Q: The target is a DUF1841 family protein from Thermoanaerobacterales, possibly just one domain of it: MSNKYLRKSLLQVINNQIRNNDPPCTKQTFERLVKTSYPQKRAKEMIAAVLIEEMFYIMKQNKPFDEESFCKKLNDLG

The starting nanobody, numbered sequentially rather than by an antibody scheme, is: QVQLQESGGGLVQAGGSLRLSCTYSGQTFSIYAIGWFRQAPGKERETVATINIILGLAQYADAVKGRFTISRDNAKDTVYLEMNSLKPEDTAVYYCASQRFRRSSSPYSNWGQGTQVTVSS

Co-folded model of the target and the binder:
Amino acid sequence: MSNKYLRKSLLQVINNQIRNNDPPCTKQTFERLVKTSYPQKRAKEMIAAVLIEEMFYIMKQNKPFDEESFCKKLNDLG
Amino acid sequence: QVQLQESGGGLVQAGGSLRLSCTYSGQTFSIYAIGWFRQAPGKERETVATINIILGLAQYADAVKGRFTISRDNAKDTVYLEMNSLKPEDTAVYYCASQRFRRSSSPYSNWGQGTQVTVSS
Repeated sequence: MSNKYLRKSLLQVINNQIRNNDPPCTKQTFERLVKTSYPQKRAKEMIAAVLIEEMFYIMKQNKPFDEESFCKKLNDLG
Repeated sequence: QVQLQESGGGLVQAGGSLRLSCTYSGQTFSIYAIGWFRQAPGKERETVATINIILGLAQYADAVKGRFTISRDNAKDTVYLEMNSLKPEDTAVYYCASQRFRRSSSPYSNWGQGTQVTVSS
């Protein structure tokens, strides 16, 4: 998968998480970043970067997705 | 809710091949990964292979490395398990299951009904 298609897939995942409020921390973080003057596109890109980093880390550790770790990292953005 | 359905099981001679399919539907936007698992009579269920459907990255149990291949076709909402060089020890009911982006009481929360694979010696 090329980097361009991976980026599109990640942004789609973020959009789905916001739309469905699932996990809740994604939408909460998005709204906080926009409220603190980040453009919507930039806020989603910041969240996507955390998501891909988390996915690579847990894949290397052979562990399931860790919502708590993901949300904790999201709380540190901005 | 996510629904999963396995197919492709059957009886095969040792050294033979089978391809299992796992088709998923429902709230598919929530799926992070799909896994294949197996359970032989009297044994605990064990992981066979998993795939992150976003990254396309797969992981395998040591017992099946080099013989089994997990793959995805996102256009068909389907994950495959290609099983080659089958051994009698591979005889089991094979299940697919999904892992979601949210924590639950189990990492894999939605399970299919299972498909029997029997490898004759």

A: Every structure and binding outcome here is computed from a model, not measured.

Q: Are Tyr32→Glu, Phe101→Leu and Arg103→Tyr in the binder together predicted to gain affinity?

A: No, predicted affinity falls sharply, with no reliable pose. In the starting design, Tyr32 in CDR1 rests against the target's Met55, Ile58 and Phe65. In CDR3, Phe101 meets target Val13 and Phe65, and Arg103 forms a salt bridge with Asp66. Charging a greasy contact, losing a ring and removing a charge pair could each hurt.

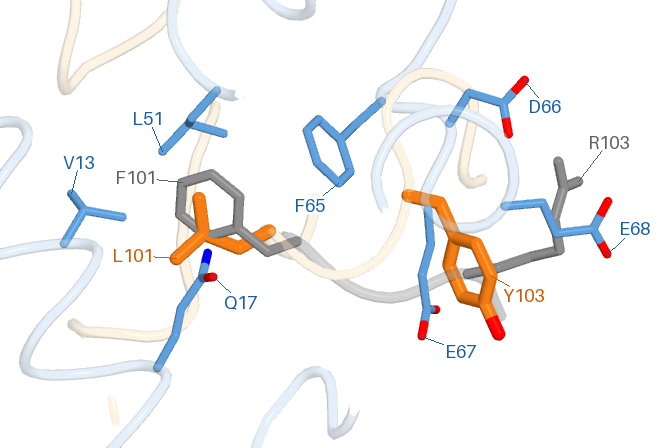
Phe101→Leu and Arg103→Tyr, overlaid on the earlier pose near target Val13, Phe65 and Asp66, with old side chains gray, new ones orange and target residues blue. Dashes in these pictures mark polar contacts in a single prediction; the description keeps to bonds found in a majority of the models.

Q: Is binder Leu55→Trp predicted to be better, worse or a tie?

A: Much worse, and the model cannot place the binder with confidence. This CDR2 leucine sits against the target's Leu6 and Met55, where tryptophan is probably too bulky. The starting design remains the incumbent.

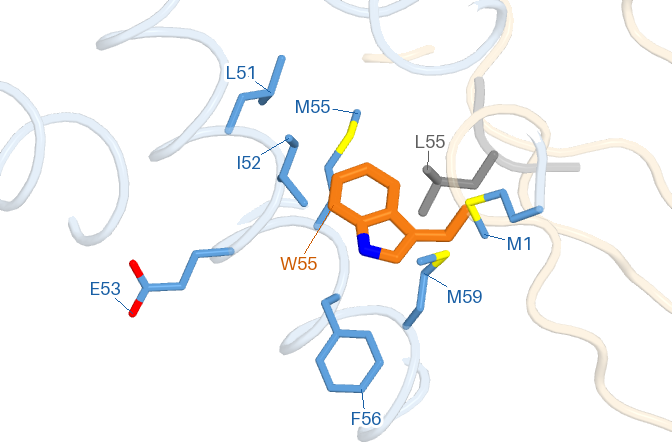
Leu55→Trp near target Ile52, Met55 and Phe56.

Q: Is the Phe29→Tyr variant expected to bind more tightly than the incumbent?

A: Yes, more tightly in the model, so it becomes the incumbent. Both rings lie against the target's Asn16 and Asn20. A hydroxyl may suit the polar surroundings of this CDR1 position, but the unchanged contacts do not explain the gain.

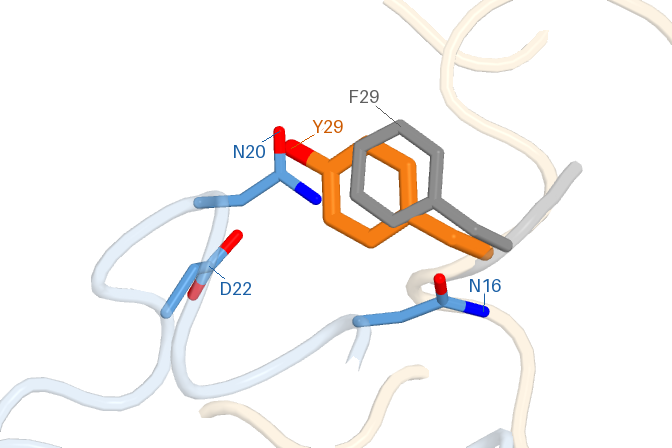
Phe29→Tyr with target Asn16, Asn20 and Asp22.

Q: What is the expected outcome of binder Tyr32→Ala?

A: Likely severely impaired, with no dependable pose. Alanine's methyl group cannot cover the target's Met55, Ile58 and Phe65 as the ring does. Because this change comes alone, it suggests that Tyr32 is an anchor.

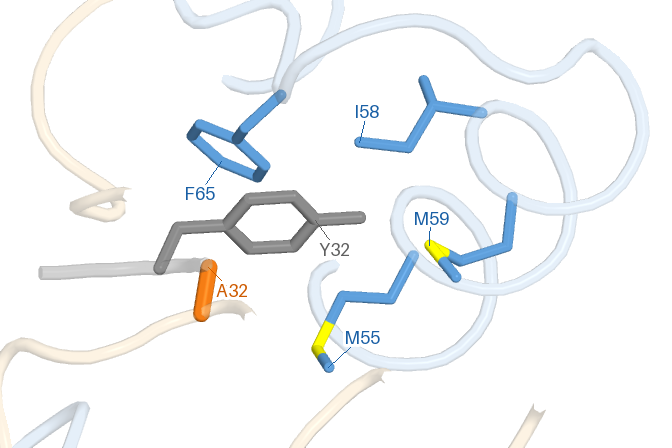
Tyr32→Ala with target Met55, Ile58 and Phe65.

Q: Does binder Ser105→Pro raise predicted affinity?

A: No, predicted affinity is about unchanged, and serine stays. Neither residue keeps a steady hold on the target from this CDR3 position. Elsewhere, binder Tyr29 gains a hydrogen bond to target Asp22 and Phe101 reaches target Met55, without evident benefit.

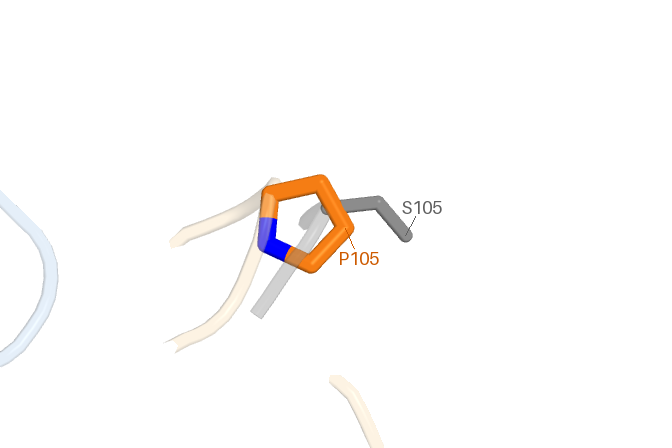
Ser105→Pro, with the old binder overlaid on the new pose and no target residue close enough to draw.

Q: Better, worse or tie: what is predicted for binder Tyr29→His, Leu55→Phe and Phe101→Met together?

A: Far worse, with no trustworthy pose. In the incumbent, Tyr29 meets target Asn16 and Asn20; Leu55 nestles among target Leu6, Ile52, Met55 and Phe56; and Phe101 touches target Val13, Leu51 and Phe65. Phenylalanine may crowd the leucine's site, and flexible methionine may replace a flat ring poorly, but no change is isolated.

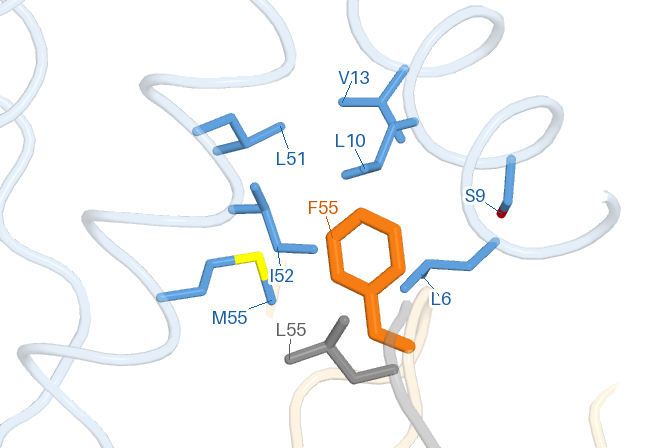
Leu55→Phe near target Leu6, Ile52 and Met55.

Q: Does binder Leu55→Ile give tighter modelled binding?

A: No, about as tight, so leucine is kept. Isoleucine still meets the target's Leu6, Met55 and Phe56, though not Ile52. The hydrogen bond to target Phe65's backbone passes from binder Gln99 to Tyr32. The site seems to accept another aliphatic side chain of the same size.

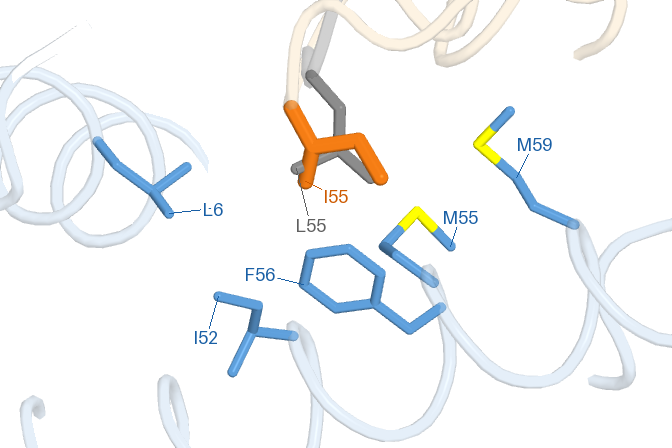
Leu55→Ile with target Leu6, Ile52, Met55 and Phe56.

Q: What should we expect from binder Leu55→Ile, Gln59→Met and Phe101→Tyr combined?

A: Binding is likely much impaired, and the pose is uncertain. Isoleucine alone is tolerated, so suspicion falls on the others or the combination. Methionine cannot reproduce the hydrogen bond from Gln59 in CDR2 to the backbone of target Met59. Tyrosine may push a hydroxyl into the nonpolar patch of target Val13, Leu51 and Phe65.

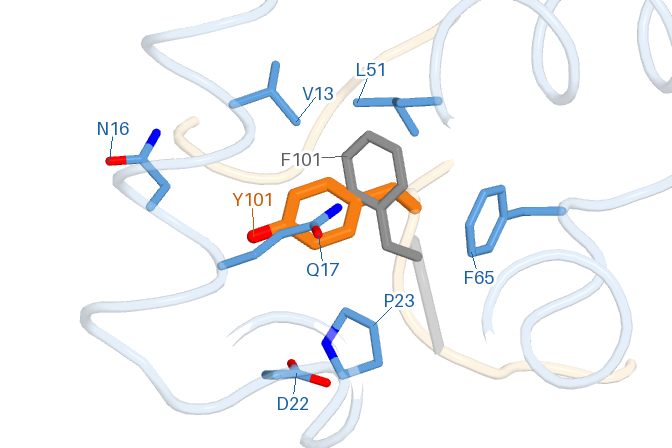
Phe101→Tyr near target Val13, Leu51 and Phe65.

Q: Do binder Ile54→Val, Arg100→Thr and Tyr108→Trp together gain affinity in the model?

A: Yes, predicted affinity improves, and all three enter the incumbent. Val54 in CDR2 keeps isoleucine's contacts with target Val13 and Met55 and adds a backbone hydrogen bond to Ser9. In CDR3, Thr100 gives up arginine's salt bridge to target Asp22 and only grazes Phe65, while position 108 makes no lasting contact either way.

Binder Ile53 also gains a backbone hydrogen bond to target Tyr5, and Tyr32 replaces Gln99 in bonding to Phe65's backbone. CDR2 may be seating better, but this round cannot credit any one change.

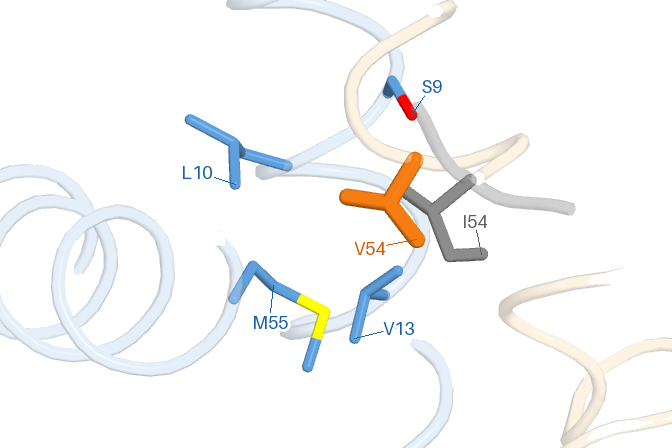
Ile54→Val with target Ser9, Val13 and Met55.

Q: How would the prediction tag binder Asn52→Pro, Leu55→Phe and Phe101→Leu together: better, worse or tie?

A: Worse by a wide margin, with no convincing pose. Asn52 only brushes target Met55 and Met59, but proline could distort CDR2. Binder Leu55 lies against target Met55, Phe56 and Met59, and Phe101 against Val13, Leu51, Met55 and Phe65. Reshaping both hydrophobic contacts may spoil the fit, though the causes cannot be separated.

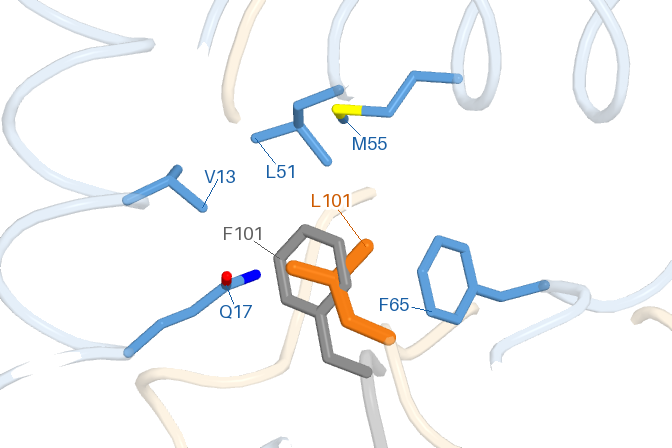
Phe101→Leu with target Val13, Leu51, Met55 and Phe65.

Q: Is binder Ser105→Pro predicted to bind more tightly when made on this incumbent?

A: No, just about as tightly, and it is again left out. Neither serine nor proline engages the target steadily, and stiffening the loop here seems to bring nothing.

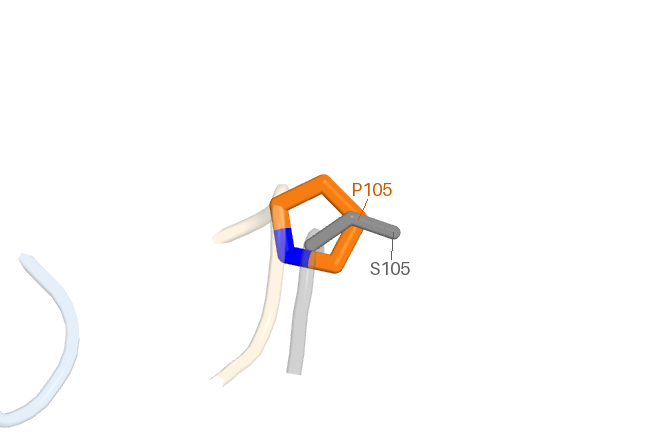
Ser105→Pro, with no target residue near enough to show.

Q: What binding outcome is expected for binder Phe101→Ala?

A: Likely greatly impaired, with no credible pose. Alanine removes the ring that spans target Val13, Leu51, Met55 and Phe65. This lone change points to Phe101 as another anchor. It makes the earlier changes at this position plausible culprits, without proving it.

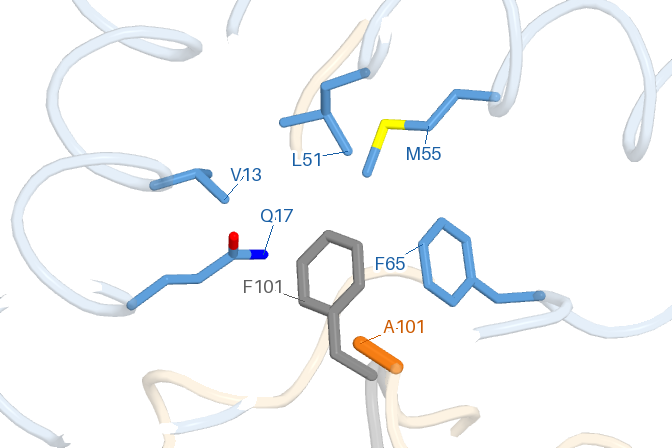
Phe101→Ala with target Val13, Leu51, Met55 and Phe65.

Q: Is binder Tyr29→Thr a predicted gain in affinity?

A: No, modelled affinity holds roughly level, and tyrosine stays. Threonine keeps the contact with target Asn16 and loses Asn20. A ring is apparently dispensable here. Both side chains carry a hydroxyl, which may suit this polar edge.

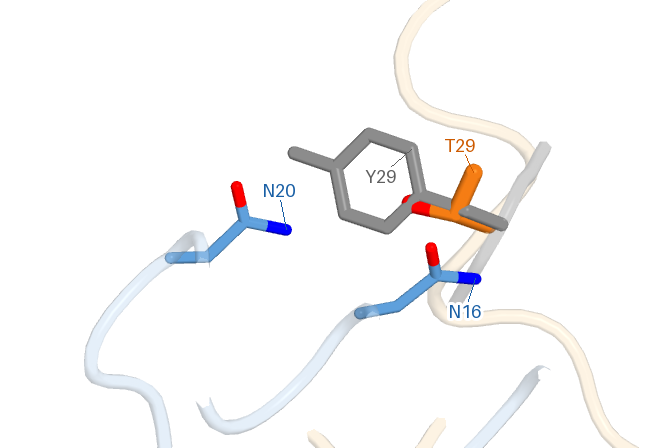
Tyr29→Thr with target Asn16 and Asn20.

Q: Does the model call binder Ser106→Glu better, worse or a tie?

A: A tie, so it is not adopted. Serine has no stable target contact from this CDR3 position, and glutamate merely skims target Pro64, finding no charge partner. Binder Tyr29's hydrogen bond to target Asp22 reappears, again without a clear gain.

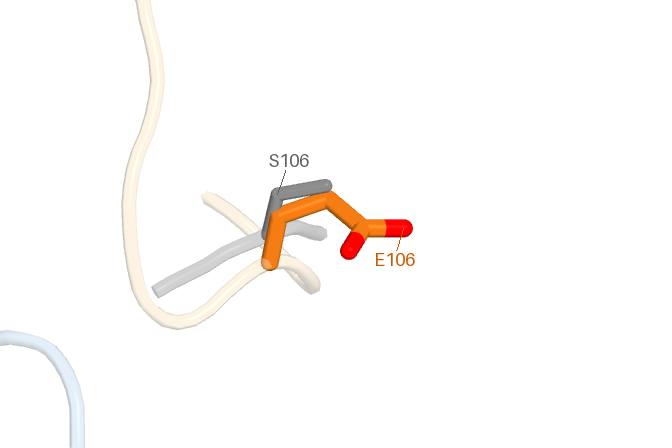
Ser106→Glu, with no target residue within drawing range.

Q: Should the Gly56→Phe variant bind more tightly than the incumbent?

A: Yes, it is predicted to, and it takes over as the incumbent. Glycine in CDR2 hardly reaches the target's Met1 and Tyr5, whereas phenylalanine lies against Tyr5 and Ser9. Binder Ile53 loses its backbone hydrogen bond to Tyr5, and Tyr29 bonds to target Asp22. Since that Asp22 bond also appears in ties, the likelier benefit is the ring covering more of the target's helix.

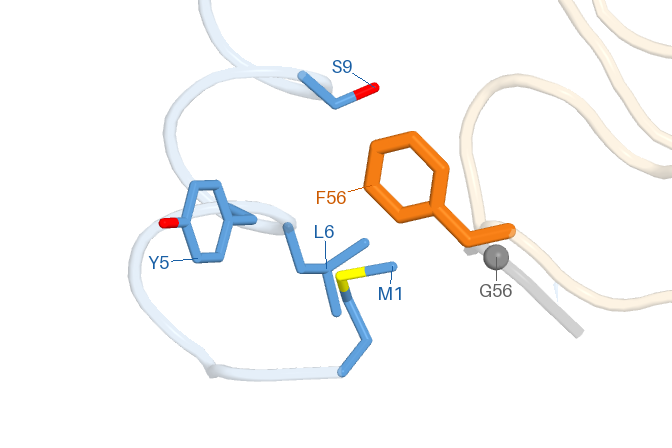
Gly56→Phe with target Met1, Tyr5 and Ser9.

Q: What is the expected result of binder Val54→Ile?

A: Likely impaired, so valine stays. Isoleucine retains the backbone hydrogen bond to target Ser9 and the contacts with Val13 and Met55, and even adds Leu10. The contacts do not explain the loss, though the extra carbon may crowd the site. This hints that valine contributes to the earlier three-change gain.

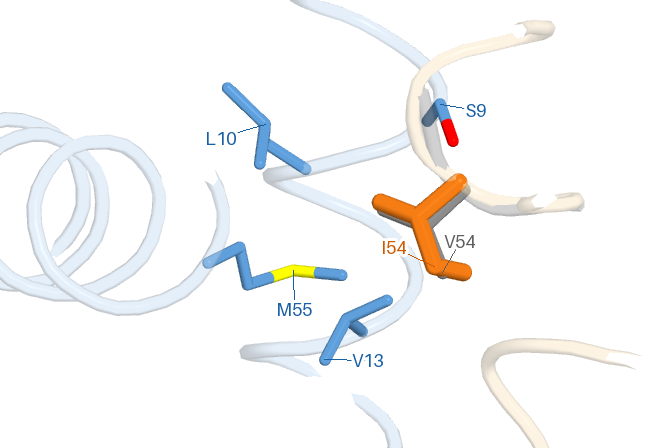
Val54→Ile with target Ser9, Leu10, Val13 and Met55.

Q: Which design is best overall?

A: The one carrying Phe29→Tyr, Ile54→Val, Gly56→Phe, Arg100→Thr and Tyr108→Trp. It is predicted to bind far better than the start, with a confidently modelled interface: QVQLQESGGGLVQAGGSLRLSCTYSGQTYSIYAIGWFRQAPGKERETVATINIVLFLAQYADAVKGRFTISRDNAKDTVYLEMNSLKPEDTAVYYCASQTFRRSSSPWSNWGQGTQVTVSS

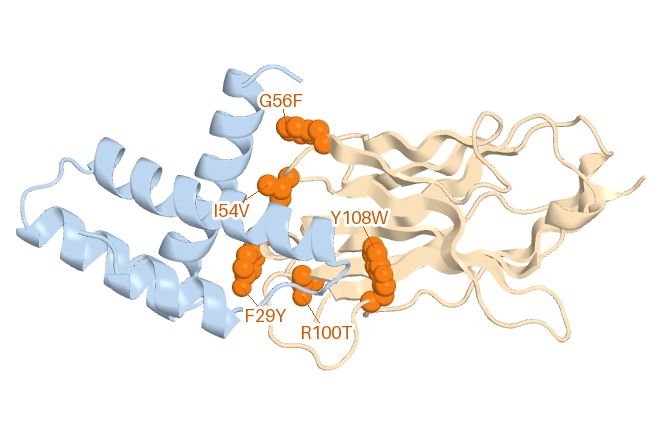
The final complex, with the target pale blue, the binder pale orange and the side chains that differ from the start as orange spheres.

Q: What does this target want from a binder?

A: The predictions favor aromatic anchors at binder Tyr32 and Phe101, covering the hydrophobic surface formed by target Val13, Leu51, Met55, Ile58 and Phe65. In CDR2 they favor valine at 54, leucine or isoleucine at 55, and phenylalanine at 56 against target Tyr5 and Ser9. Binder Leu57 rests on target Met59, though it is never varied.

At the polar edge, tyrosine or threonine serves at binder position 29. Binder Arg102 and Arg103 end up paired with target Asp22 and Glu68, but neither is tested alone. The changes tried at binder positions 105 and 106 make little difference.

The predictions argue against trimming either anchor to alanine, putting tryptophan at binder position 55, or enlarging Val54 to isoleucine. Other replacements for Phe101, and phenylalanine at 55, are suspect too, although they appear only alongside other changes.